Side-chain substitutions in a minibinder against an RGS domain-containing protein

The target was an RGS domain-containing protein from Clupeocephala, or possibly one domain of it: MMHSEQIRHDSTLSHHPRSVSGVEMRKRQAAHIEAPPQAPGQPRPNTCCLCWCGCCKCLWNEDRIERSERQTCTKMDSIEAAEEQHPSLEEVLSWARSFEMMLRSLEGREIFREFLRSEYSEDNLLFWLACEDLKKETNPSVVDEKARIIYEDYVSILSPKEVSLDSRVREGINQSLAEPSNLMYEEAQLQIYTLMHRDSFPRFLNSSVYRDLLASRRRTCLDT

The starting binder had 64 residues: QELTPEQIKNFMEFYQIVKEEVGDEEIAEFEKELEEEGIDSYKKLKKMKKKLQKILRKYRKKKQ

Modelled complex:
Amino acid sequence: MMHSEQIRHDSTLSHHPRSVSGVEMRKRQAAHIEAPPQAPGQPRPNTCCLCWCGCCKCLWNEDRIERSERQTCTKMDSIEAAEEQHPSLEEVLSWARSFEMMLRSLEGREIFREFLRSEYSEDNLLFWLACEDLKKETNPSVVDEKARIIYEDYVSILSPKEVSLDSRVREGINQSLAEPSNLMYEEAQLQIYTLMHRDSFPRFLNSSVYRDLLASRRRTCLDT
Amino acid sequence: QELTPEQIKNFMEFYQIVKEEVGDEEIAEFEKELEEEGIDSYKKLKKMKKKLQKILRKYRKKKQ
């Protein structure tokens, strides 16, 4: 630690300990207790229900909503066993044209997450998804609960999953904690989206993760 | 992801919070590692932050 001495001007910095440490630790312990290996390399290529991460449920809810408008399918575990589980060449190509389209795709989010993991920035995507889920919530007590979980996991400087937010944006979130709303993270979410779009996404498109998938789909398309 | 001054500032604040709670003995090994290796990338920042969180968590378990 190079400049440890000067920061300690005291007092002001110690405001943090009280508000953060108690809540974060309890929440994190609960998450740890669920402990299936959530993050290790994706031993689950198509088990999107590593429900240990919660975000899987959110992702499924998005897909389910689209489908349940047509068919209230409760057997989600094998949508489909049908043949459309692999992303088509057309879908993979569309991701290069639109970050939004990739984020709407379950397969797109899974492969992008794999790439982000190699860069230690997976939490940017998880934060973004948690914020999307919160925005869809209408029950005030559930809004309050989800908003506190998002804060503890992704905003608190005590969290190893903290995402990089500007001071002004973080302060706005802190002011909203007294009366959480389903939109309280909108500005932060946009900031993280923009960061991923400008920084990680171009590198993902040039990565072996994306290029190998694209080449595989081109070969399959030609072989039929 | 680029390492920014704001990230380093927040990390230093977290470090001081943990040090004040756990005390110099509990954090001494971490401080040696931090001094020898430094933080020169976002990856290293995230790794060091995880280590700090583990120290704090272990300390609080002992106090229970």

The site combined helical target residues, including Ser121, Asp123, Asn124, Leu195 and Asp199, with Tyr120 and a loop spanning Ser156 to Leu165. The binder faced it with its N terminus and helices 1 and 3. All structures and effects on binding were computed, not measured. Each mutant was made from, and compared with, the best design so far, called the incumbent.

The binder was first changed by Phe14→Asp in helix 1 and Gln53→Met in helix 3, replacing residues that rested on target Leu158 and Pro160, respectively. What followed for predicted binding was severe impairment. No reliable pose emerged. Placing a charge beside leucine may have been costly, but the two effects could not be separated.

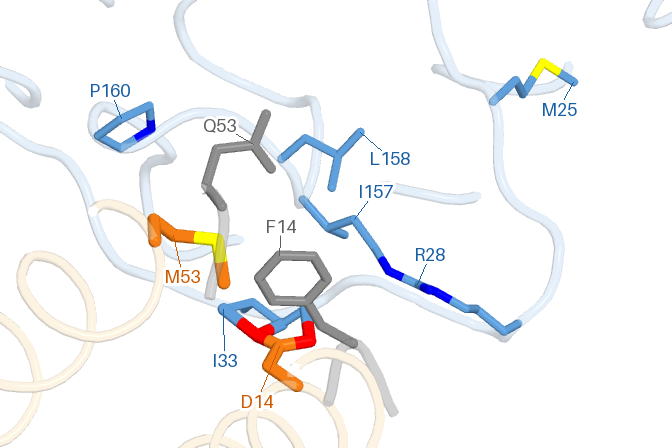
Phe14→Asp and Gln53→Met near target Ile157, Leu158 and Pro160, with old side chains gray, new ones orange and target residues blue. These views use one predicted model apiece and draw its polar contacts as dashes; some don't hold up in repeat predictions, and the text doesn't count them.

Consider next Phe14→Glu, which removed the same ring from target Leu158. It left predicted binding about the same, and the incumbent stayed. In a shifted pose, glutamate lay against target Ile157 and Leu158, while binder Gln53 gained a hydrogen bond to the Leu158 backbone. Glutamate's methylene groups may have partly replaced the ring.

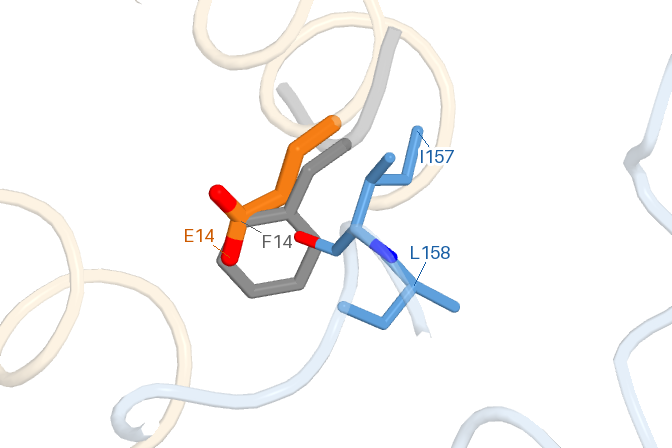
Phe14→Glu beside target Ile157 and Leu158.

Mutant Tyr42→Trp enlarged a helix 3 residue that touched target Ser121; modelled binding diminished. Tryptophan lay instead on target Glu162, Val163 and Ser164, and hydrogen bonds from binder Gln1 to target Asn124 and from binder Lys46 to target Pro160 disappeared. The larger ring probably displaced the binder.

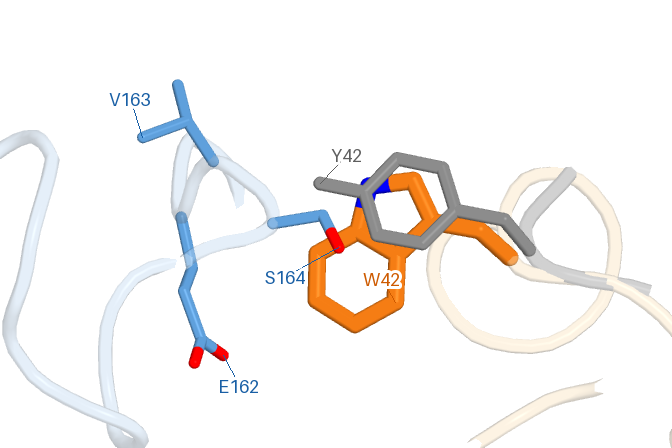
Tyr42→Trp near target Glu162, Val163 and Ser164, with the old binder overlaid on the new pose.

The binder was next altered by Gln1→His and Leu56→His. Gln1 had hydrogen-bonded to target Asn124 and touched Leu195, whereas Leu56, in helix 3, had no stable target partner. A large predicted impairment followed. No dependable pose was available to show which histidine mattered.

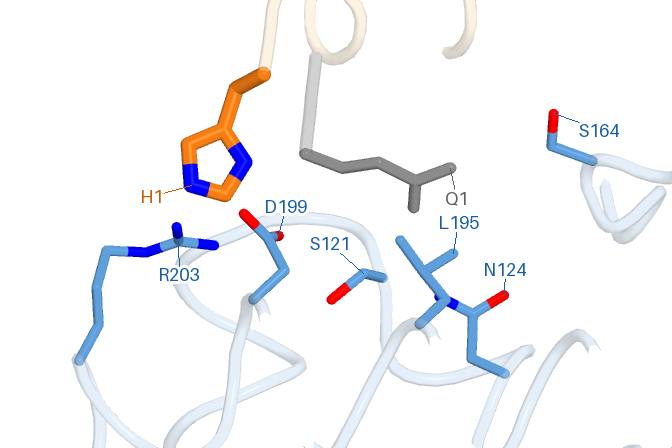
Gln1→His overlaid on the earlier pose, near target Asn124 and Leu195.

Take Gln1→Met with Glu13→Ile, replacing the amide bonded to target Asn124 and a helix 1 residue lying on target Ile157. The pair badly hurt predicted binding, leaving the pose uncertain. Methionine's inability to reproduce the amide's hydrogen bond may have contributed.

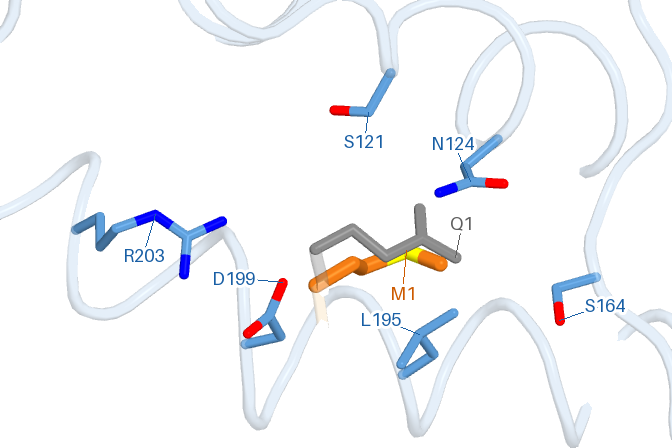
Gln1→Met near target Asn124, Ser164 and Leu195.

Mutant Glu35→Met with Arg57→Met changed positions in helices 2 and 3 that lacked persistent target contacts; predicted binding was enhanced, and this became the incumbent. The pose shifted, but neither methionine engaged the target steadily, so the contacts did not explain the gain.

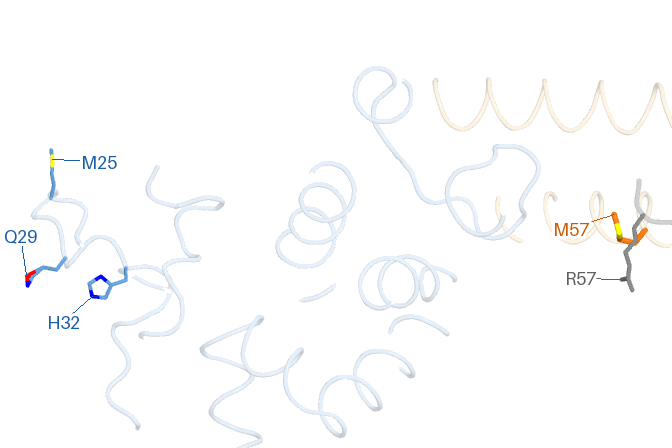
Arg57→Met with target Met25, Gln29 and His32.

This binder was changed by Gln1→Met and Lys47→Met. Its Gln1 now hydrogen-bonded to target Asn124 and Ser164 and, through its backbone, to Asp199, while Lys47 in helix 3 leaned on target Tyr120. The computed result was severe impairment. In a shifted pose, Met1 touched only target Leu195 and Met47 had no lasting partner. Loss of the terminal hydrogen bonds was a plausible cause, though lost tyrosine packing could also have counted.

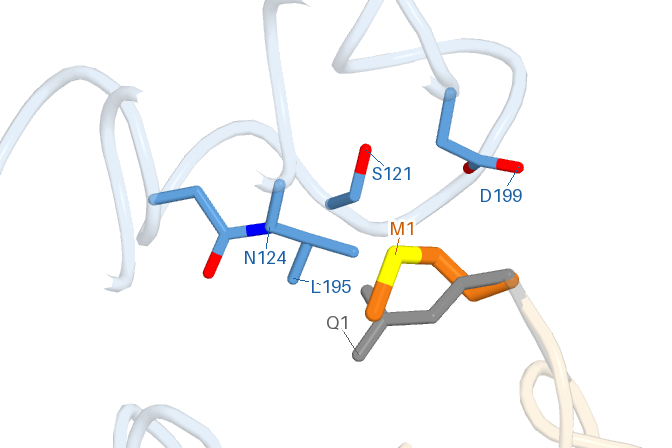
Gln1→Met near target Asn124, Leu195 and Asp199, with the old binder overlaid on the new pose.

Consider Gln1→Trp with Glu13→Arg, at the binder's contacts with that polar cluster and with target Ile157. They greatly hurt expected binding, and no credible pose remained. An indole may have been too bulky for the space that glutamine occupied.

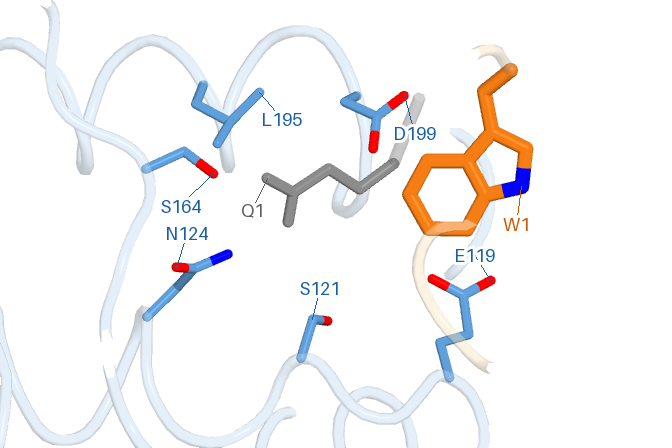
Gln1→Trp overlaid on the earlier pose, near target Asn124, Ser164 and Asp199.

Mutant Asn10→Pro with Tyr42→Lys replaced an asparagine that touched target Ile157 and hydrogen-bonded to Glu162, along with the ring on target Ser121; predicted binding fell sharply. The pose was unresolved. Proline, lacking a backbone amide hydrogen, might have disrupted helix 1, and losing the ring might have added to the cost.

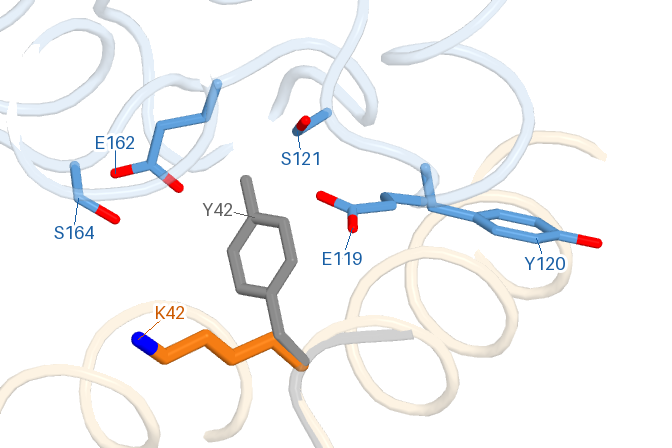
Tyr42→Lys overlaid on the earlier pose, near target Tyr120, Ser121 and Glu162.

The binder was then changed by Tyr42→Asp alone, again at the contact with target Ser121. What followed was a large predicted loss, with no trustworthy pose. A short carboxylate probably could not replace the ring's packing, and may have been repelled by target Glu119 and Glu162.

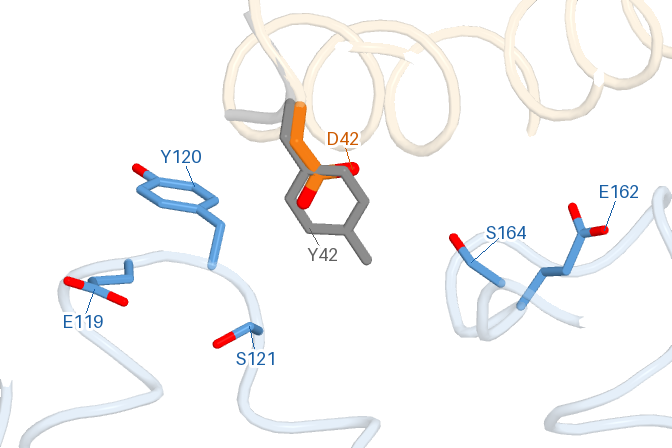
Tyr42→Asp overlaid on the earlier pose, near target Glu119, Ser121 and Glu162.

Take Gln1→Glu, which turned the amide bonded to target Asn124 and Ser164 into a carboxylate of similar shape. It severely hurt modelled binding, and the binder could not be placed reliably. Shape was apparently insufficient: glutamate lacks the amide's hydrogen-bond donor and would bring negative charge near target Asp199.

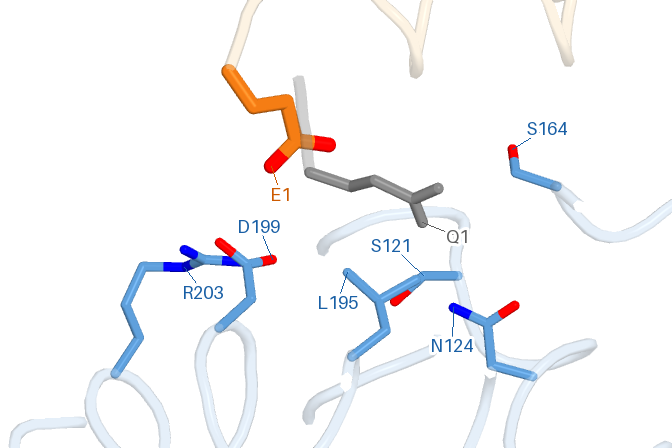
Gln1→Glu overlaid on the earlier pose, near target Asn124, Ser164 and Asp199.

Mutant Phe14→Tyr with Lys47→His altered residues resting on target Leu158 and Tyr120, respectively; predicted binding diminished. In the shifted pose, Tyr14 still met Leu158, but His47 made no steady contact. Losing lysine's long aliphatic stem may have mattered, although the added hydroxyl could not be ruled out.

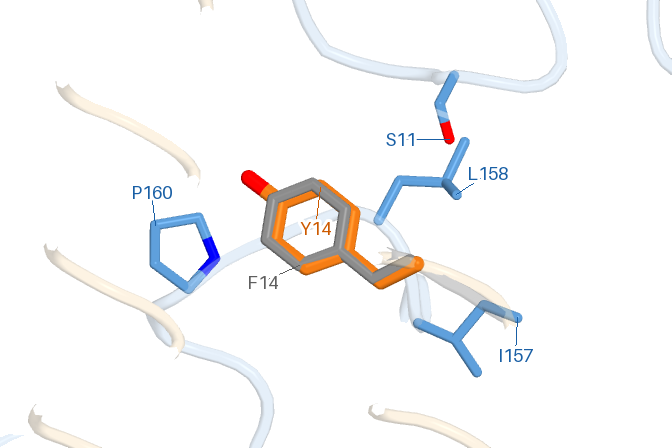
Phe14→Tyr near target Ile157, Leu158 and Pro160, with the old binder overlaid on the new pose.

The binder was changed by Glu6→Lys, at a helix 1 hydrogen bond to target Ser167, and Tyr42→Glu, at the contact with target Ser121. Severe impairment was predicted, without a settled pose. The result echoed Tyr42→Asp, suggesting that acids suited position 42 poorly, though the charge reversal at position 6 confounded the comparison.

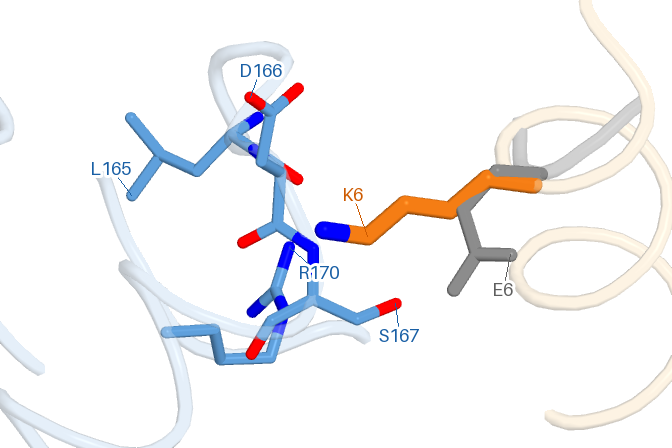
Glu6→Lys overlaid on the earlier pose, near target Asp166, Ser167 and Arg170.

Consider Glu6→Leu with Glu13→Asn, replacing the glutamates that met target Ser167 and Ile157. They hurt computed binding greatly and yielded no convincing pose. Leucine's side chain cannot hydrogen-bond and asparagine offers less packing surface, so either could have been responsible.

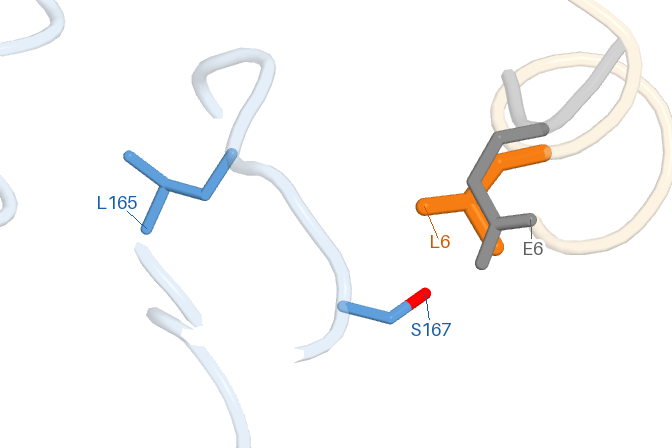
Glu6→Leu beside target Leu165 and Ser167.

Mutant Glu13→Leu with Tyr42→Pro changed the partners of target Ile157 and Ser121; expected binding was greatly diminished. The binder's placement was uncertain. Proline removed the aromatic ring and may have distorted helix 3, while leucine's share remained unknown.

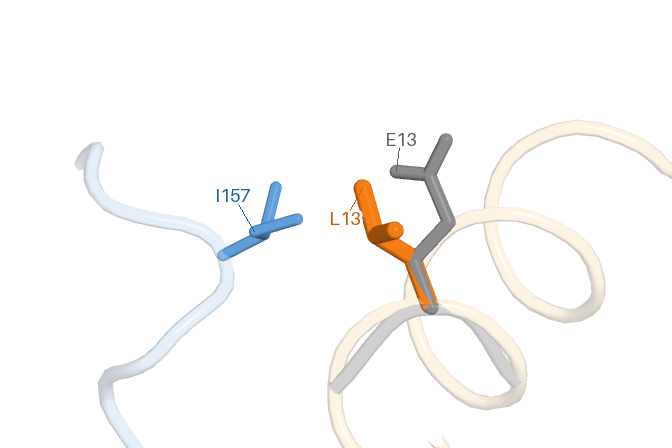
Glu13→Leu overlaid on the earlier pose, beside target Ile157.

The binder was changed by Gln53→His, where glutamine had lain against target Pro160. What followed for predicted binding was enhancement, and the histidine joined both methionines in the incumbent. The pose shifted, with His53 still on Pro160. A flat imidazole may have fitted the proline ring better than a flexible amide did.

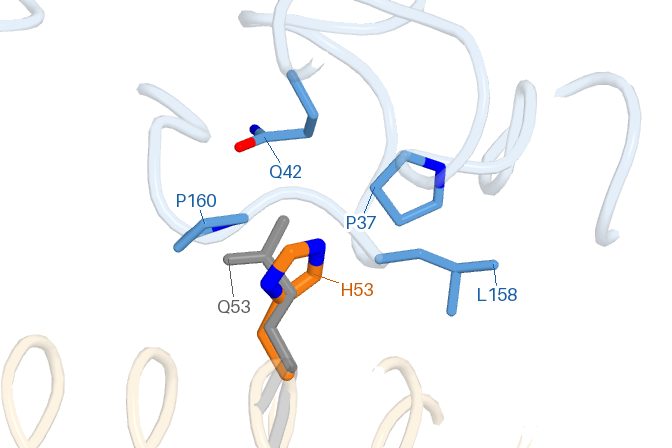
Gln53→His near target Leu158 and Pro160, with the old binder overlaid on the new pose.

Take Gln7→Asn in helix 1 with Lys50→Arg in helix 3. Gln7 had both touched and hydrogen-bonded to target Ser164, while Lys50 only grazed target Pro160. The pair helped predicted binding and was carried forward. Asn7 kept the hydrogen bond, Arg50 settled against target Tyr120, and binder Tyr42 left target Ser121 as the pose shifted. Arginine's broad guanidinium group may have suited the aromatic ring, but neither substitution was tested alone.

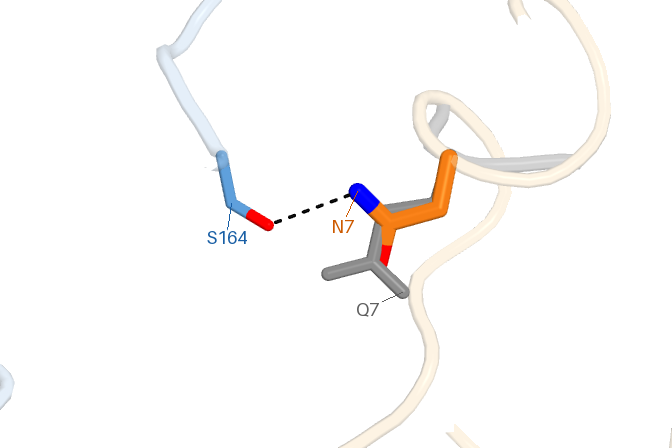
Gln7→Asn beside target Ser164.

Mutant Phe14→Lys with Lys46→Tyr replaced the ring on target Leu158 and a helix 3 lysine that touched target Tyr120, formed a salt bridge with Asp123 and bonded to the backbone of Pro160 and Glu162. Predicted binding dropped steeply. In a different pose, Tyr46 retained only the Tyr120 contact. Lys14 touched target Ile157, bonded to the backbone of Ile157 and Ser159, and paired with Glu162, but these gains apparently could not offset the losses.

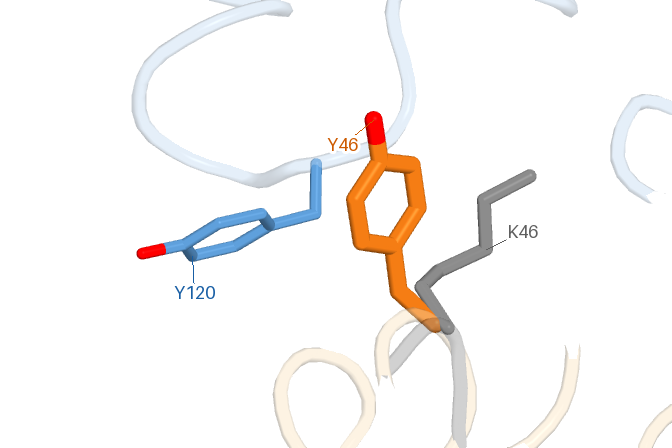
Lys46→Tyr beside target Tyr120, with the old binder overlaid on the new pose.

The best design carried Gln7→Asn, Glu35→Met, Lys50→Arg, Gln53→His and Arg57→Met. It had a confidently modelled interface and was predicted to bind far better than the starting binder.

Its sequence was: QELTPENIKNFMEFYQIVKEEVGDEEIAEFEKELMEEGIDSYKKLKKMKRKLHKILMKYRKKKQ

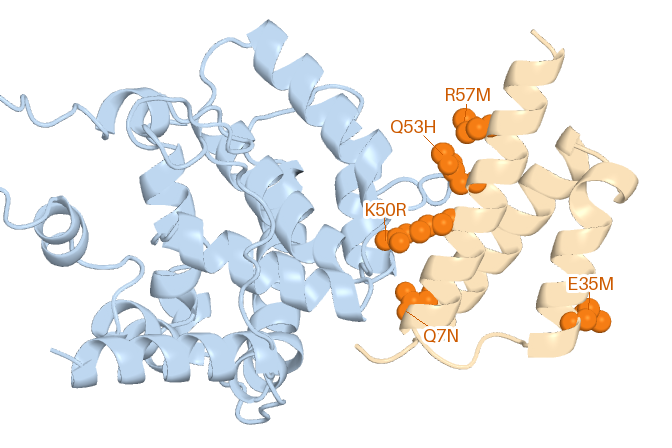
The final complex, with the target pale blue, the binder pale orange and side chains that differ from the start as orange spheres.

Overall, the predictions favored glutamine at binder position 1, bonded to target Asn124, Ser164 and Asp199. Helix 1 offered Asn7 to target Ser164 and covered target Ile157 and Leu158 with Asn10, Glu13, Phe14 and Ile17, although glutamate was tolerated at position 14 in the starting design. In helix 3, Lys46 and Lys49 supplied positive charges for target Asp123 and Glu162 and donors for the loop backbone. The long side chains of Lys43, Lys47 and Arg50 lay against target Tyr120, and histidine was preferred to glutamine at position 53, against target Pro160.

The predictions disfavored every replacement tried for binder Gln1 or Tyr42, most clearly acids, even though Tyr42 eventually lost its contact. On the weaker evidence of paired substitutions, they also argued against placing proline in the helices or replacing binder Glu6, Glu13, Lys46 or Lys47.